Designing a minibinder against a bacterial orphan protein

An arginine stands near the start of a helix in the target, a bacterial orphan protein, offering a binder both a positive charge and a long aliphatic stem to lean on. Every structure and binding effect described here comes from computation, not experiment.

The target sequence, possibly one domain of the protein: MKKTFTLNHEKIKYPRMVDAAKHEVKKYLKRERNKTLPVDADYWAFDCKFGNTAEDAQVVHVAEISNSISEIEKQGLESFYVEIIARAAQRQVQDFDDEV

The starting binder, 90 residues long: GEYEDENATVIELEKGDVNLIGYKEGNEADIILSFMDDEEINRVAMSVDLSKKRDEIKEKVMKYAKNLEKLAEEPKEVEELVDELLKKVQ

Modelled complex:
Amino acid sequence: MKKTFTLNHEKIKYPRMVDAAKHEVKKYLKRERNKTLPVDADYWAFDCKFGNTAEDAQVVHVAEISNSISEIEKQGLESFYVEIIARAAQRQVQDFDDEV
Amino acid sequence: GEYEDENATVIELEKGDVNLIGYKEGNEADIILSFMDDEEINRVAMSVDLSKKRDEIKEKVMKYAKNLEKLAEEPKEVEELVDELLKKVQ
Repeated sequence: MKKTFTLNHEKIKYPRMVDAAKHEVKKYLKRERNKTLPVDADYWAFDCKFGNTAEDAQVVHVAEISNSISEIEKQGLESFYVEIIARAAQRQVQDFDDEV
Repeated sequence: GEYEDENATVIELEKGDVNLIGYKEGNEADIILSFMDDEEINRVAMSVDLSKKRDEIKEKVMKYAKNLEKLAEEPKEVEELVDELLKKVQ
């Protein structure tokens, strides 16, 4: 997904538009994680970018997207750009825990 | 699911690839419809007057949903979600 979310609306309150955007992104990620993997893959990884615009977008971890949307709300911005590209991935037996 | 925001009851419903979020506050509801496929989210948002007849509210929602090609291809799912929402809020 490569999408600009618009948060301003003629009648819908700004916090509602922000809340809805967070829920839509969360549901999108859930659907992508549950898709049938290719034969040689173990899981879905996500390569993500986030910014005020597509031109300003920077690499972020997928877990940071919800907080990034909250930061947009704190600034009162009327839109944001998010990129979420699913990539089929394999776990490696010799790999060390990357979360360390 | 359902939860309270400061001034609204929030209702989330889904059927197939269609998602509905409703924000009920008194006689008004804000509705966000979205279609989710493999690579995108398509969304449309509107406000409705819950004091109107159910058929009038459904006609407005279906009119807004037709602005998105993917939602216009799923009229039964959209209609069923709107019916379920209206049962909860009217």

That arginine is target R16, initially met by binder Y23, E25 and D30. The binder's strands lie across its helix, and strand 5 reaches the target's N-terminal strand. Each mutant is made from the best binder so far, the incumbent, and compared with it.

The first mutant, N19R/A45K, is a far poorer predicted binder. Binder N19, on strand 3, only grazes target K27, while A45, on strand 5, packs against target M17 and makes a backbone hydrogen bond to H9. The mutant cannot be placed with confidence. Crowding by the lysine and extra positive charge near a basic surface are both plausible causes.

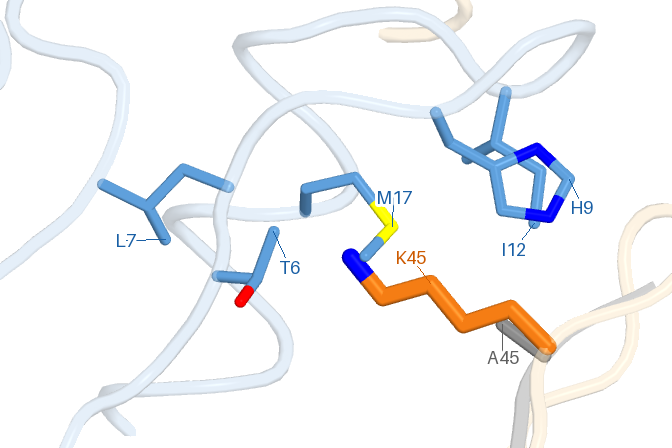
A45K laid onto the earlier pose near target H9, I12 and M17, with the old side chain gray, the new one orange and target residues blue. In every panel, a dashed line is a polar contact in that particular model; the text counts only contacts that most of the models share.

With M36K, on strand 4, computed binding goes down sharply. The methionine lies against target E24, K27 and R31. Lysine keeps only the R31 contact, putting like charges together, and binder D17 loses its salt bridge to that arginine. An uncharged chain seems better suited here.

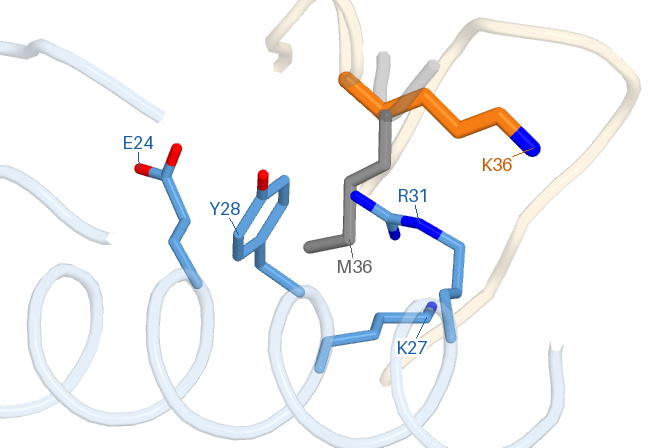
M36K with target E24, K27, Y28 and R31.

I21F/R43I is expected to be a much weaker binder. On strand 3, I21 packs against target A20 and H23, but phenylalanine touches only H23. On strand 5, R43 packs on target F5, hydrogen-bonds to the T6 backbone and forms a salt bridge with E24, whereas isoleucine merely brushes F5. This pair alone cannot show which loss matters.

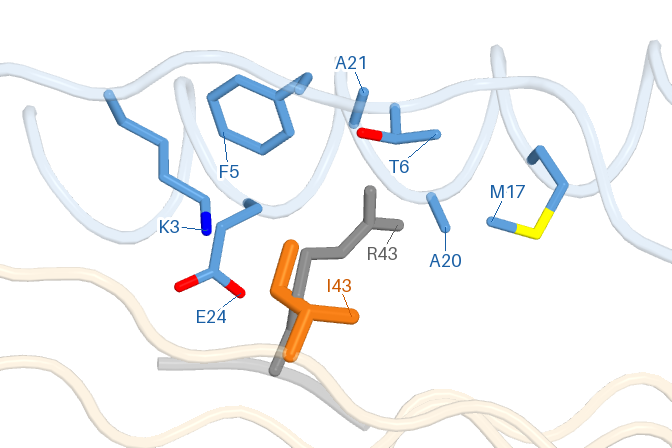
R43I with target F5, T6 and E24.

Predicted binding is greatly reduced by E12Q/I32N. Glutamine, on strand 2, keeps the glutamate's hydrogen bond and packing with target H23, and asparagine, on strand 4, still touches target A20. These contacts do not explain the drop, though burying a polar amide against alanine could be costly.

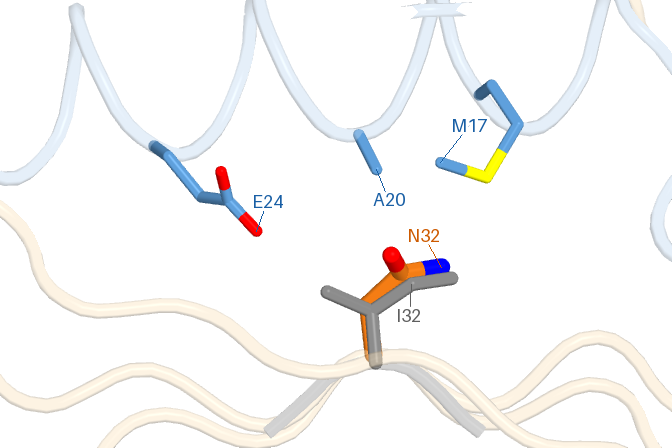
I32N with target M17, A20 and E24.

R43L is inferior by the score. Leucine retains the packing on target F5 but gives up the arginine's bonds to T6 and E24, and binder D38 now sits near the like-charged target E32. This particular side chain apparently fits too poorly to repay those changes.

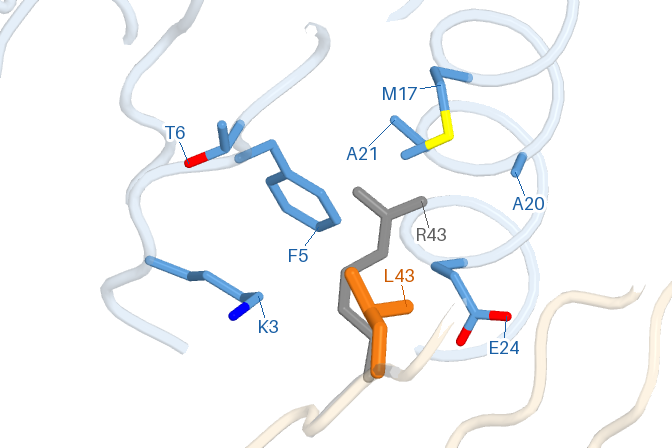
R43L with target F5, T6 and E24.

Y23H, on strand 3, makes a far poorer predicted binder. The tyrosine packs on target R16 and D19 and hydrogen-bonds to D19 and the helix backbone. Histidine keeps the packing but none of the hydrogen bonds, probably because it cannot reach as far as the tyrosine hydroxyl.

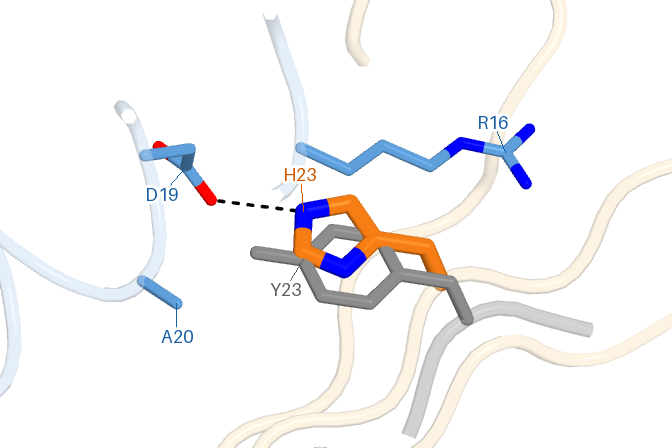
Y23H with target R16, D19 and A20.

For I32V/I41T, predicted binding is essentially unchanged. Valine preserves the nonpolar contact with target A20. Threonine, on strand 5, loses the isoleucine's packing on target M1, E24 and Y28 and its backbone hydrogen bond to K3. Meanwhile binder Y3 gains packing on target P15, R16 and D19, which may compensate.

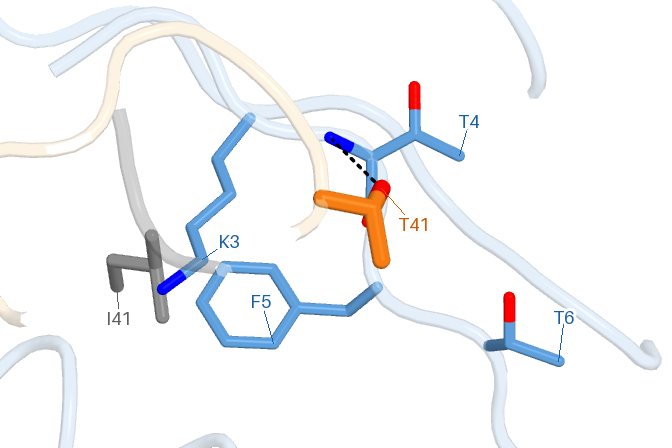
I41T near target K3 and T4, with the old binder laid onto the new pose.

A8E/E14I, both on strand 2, leaves computed binding about level. The alanine scarcely reaches target R16, while the new glutamate forms a salt bridge with it. Isoleucine, however, gives up the salt bridge from binder E14 to target K27. The changes may cancel, or both bridges may be worth little.

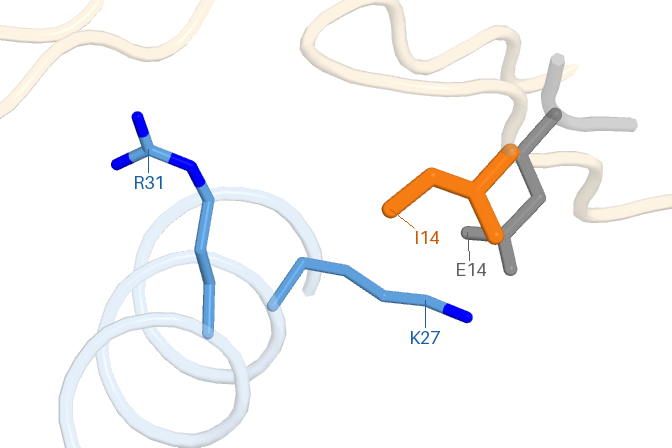
E14I with target K27 and R31.

E14K also makes no real difference to predicted binding. Reversing the charge removes the bridge to target K27, and the lysine finds no lasting partner. Binder D38 picks up a bridge to target R31, so the E14 pairing looks replaceable, as exposed salt bridges often are.

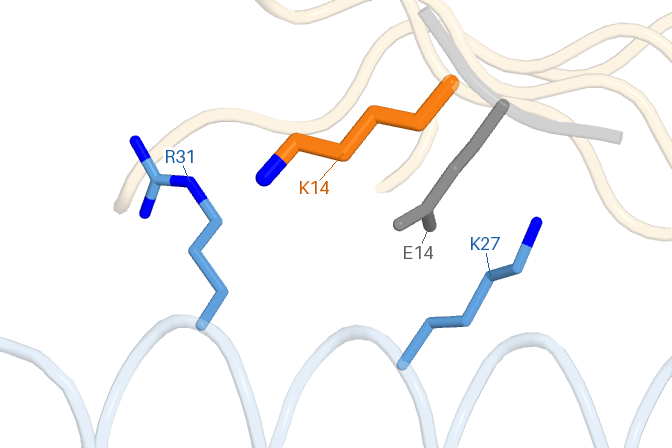
E14K with target K27 and R31.

N19R/D38E is expected to be a weaker binder. The arginine now packs on target K27, so N19R need not abolish the pose, which casts suspicion on A45K in the first mutant. In a binder loop, D38 has packing, a salt bridge and a backbone hydrogen bond with target K35, all of which glutamate loses. Keeping a charge does not guarantee keeping its geometry, though either mutation could be responsible.

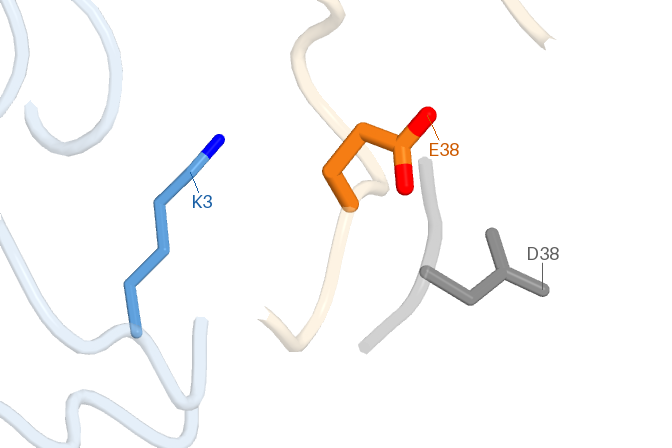
D38E near target K3, with the old binder laid onto the new pose.

Computed binding goes down steeply with E14Y/R43K. Tyrosine exchanges the salt bridge to target K27 for packing. Lysine keeps the hydrogen bond to target T6 but loses F5 and E24, and binder A45 loses its backbone bond to target H9. Since position 14 has tolerated other changes, R43K is the likelier cause.

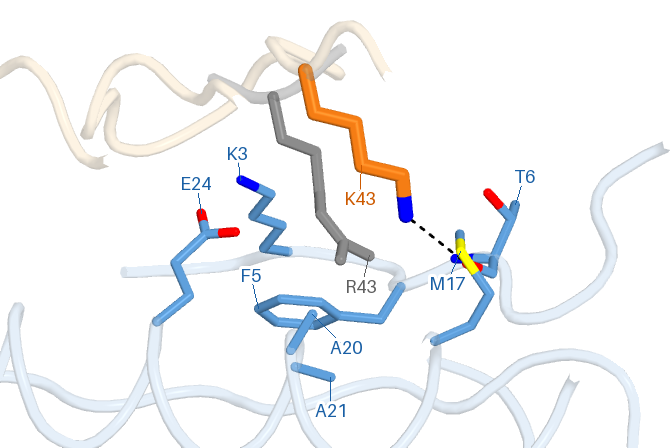
R43K with target F5, T6 and E24.

N19D/I32T is far inferior by the score. It replaces the light touch of binder N19 on target K27 with an acid, and puts a hydroxyl where I32 packs on target A20. No reliable pose emerges, so the new contacts are unknown. Threonine is about the size of the tolerated valine, hinting that polarity is unwelcome at position 32, but N19D may contribute.

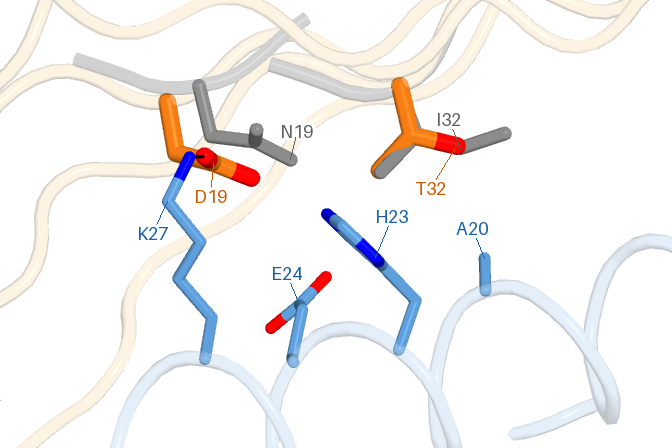
I32T and N19D with target A20, H23, E24 and K27.

R43I on its own is a better predicted binder and becomes the incumbent. Isoleucine packs on target F5 while giving up the bonds to T6 and E24, so those are dispensable. Leucine makes the same contacts yet fares worse, a difference the contacts leave unexplained; isoleucine's beta-branched shape, which favors strands, may help. The result also points to I21F as the problem in I21F/R43I.

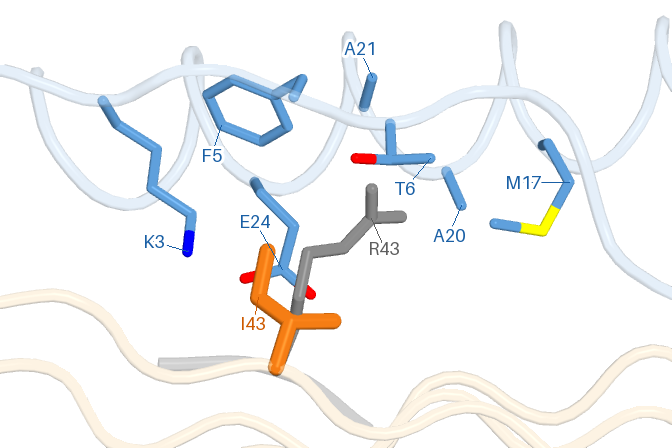
R43I with target F5, T6 and E24.

With Y23L/M36D, predicted binding is greatly reduced. Leucine cannot make the tyrosine's hydrogen bonds to target D19 and A20. Aspartate is short and charged where methionine, in this incumbent, spans target E24, K27, Y28 and R31. The model finds no convincing placement, and either mutation could account for that.

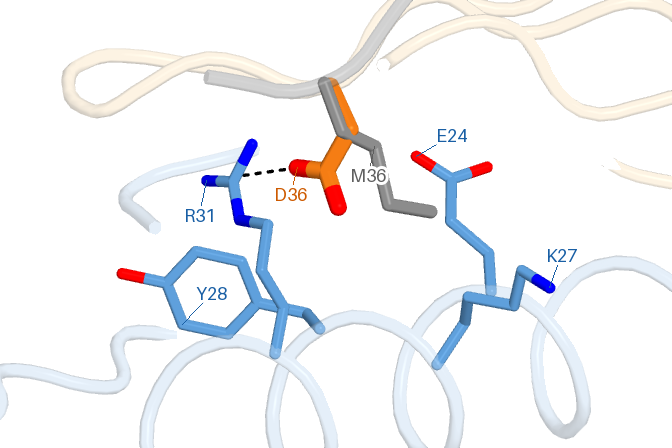
M36D with target E24, K27, Y28 and R31.

D5F/E39D is expected to be a stronger binder and takes over as the incumbent. Binder D5, on strand 1, has no stable contact, whereas phenylalanine packs on target P15, R16 and D19. Binder Y3 also gains hydrogen bonds to target D19 and H23. In the loop, E39 is unengaged in the preceding design, and aspartate only skims target M1, K2 and Y28. A ring covering proline and the arginine stem is the more plausible source of the gain, although neither mutation is tested alone.

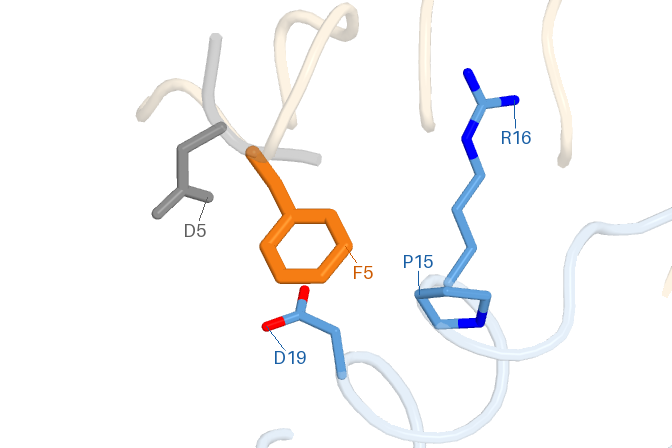
D5F with target P15, R16 and D19.

F5A/E12S is a far poorer predicted binder. Alanine loses all the ring's packing on target P15, R16 and D19. Serine hydrogen-bonds to target H23 and K27 but lacks the glutamate's packing on H23, and binder Y3 loses its bond to that histidine. This fits a useful role for the ring without isolating it.

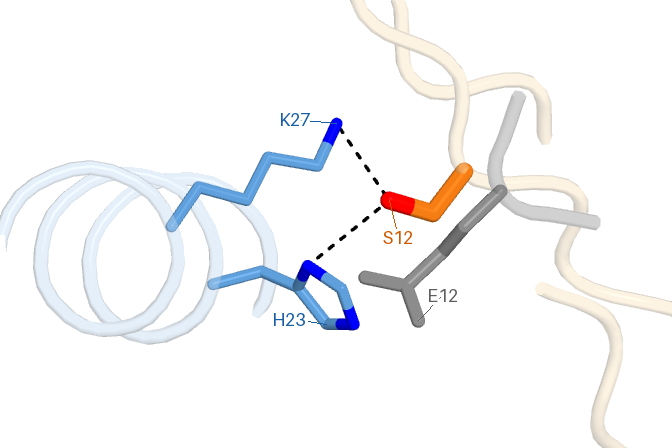
E12S with target H23 and K27.

Computed binding goes up with D17N/I32F, which becomes the incumbent. In a binder loop, asparagine trades the salt bridge to target R31 for a faint touch. Phenylalanine extends the isoleucine's contact with target A20 to I12 and M17 as well. Fuller coverage of this hydrophobic patch probably outweighs the lost bridge, though the two mutations are not separated.

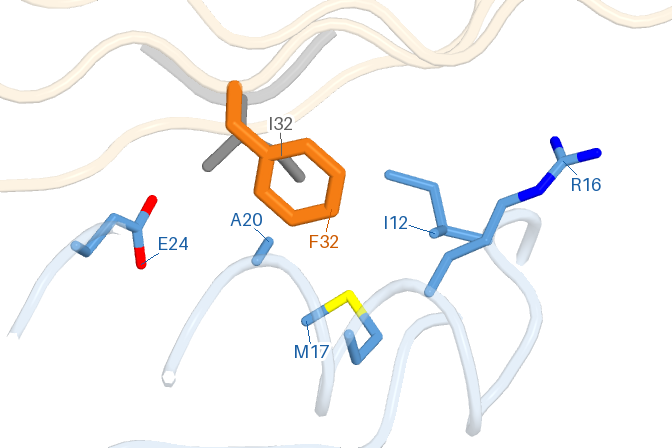
I32F with target I12, M17 and A20.

The best design overall carries D5F/D17N/I32F/E39D/R43I. It is a far better predicted binder than the start, with a confidently modelled interface.

Its sequence: GEYEFENATVIELEKGNVNLIGYKEGNEADIFLSFMDDDEINIVAMSVDLSKKRDEIKEKVMKYAKNLEKLAEEPKEVEELVDELLKKVQ

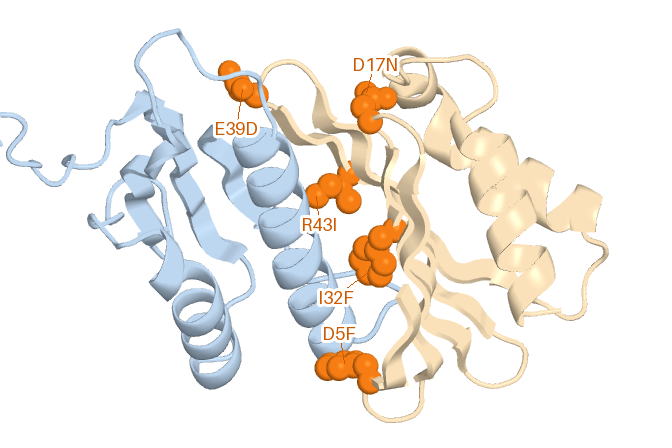
The final complex, with the target pale blue, the binder pale orange and side chains that differ from the start as orange spheres.

The predictions favor a binder that covers the nonpolar parts of this highly charged site. They prefer phenylalanine at binder position 5, over target P15 and R16, and at 32, over target I12, M17 and A20, though each arrived with a second mutation. Position 43 does best with isoleucine against target F5. Binder Y23 supplies a ring and a far-reaching hydroxyl at target D19 and A20, and M36 an uncharged chain along target K27, Y28 and R31. Around these, binder E25 and D30 pair with target R16, while the salt bridges from positions 14 and 17 appear expendable.

The predictions argue against histidine at binder position 23, lysine at 36 and leucine at 43. On the weaker evidence of paired mutations, they also discourage polar residues at 32, lysine at 43, and bulkier replacements for binder I21 and A45.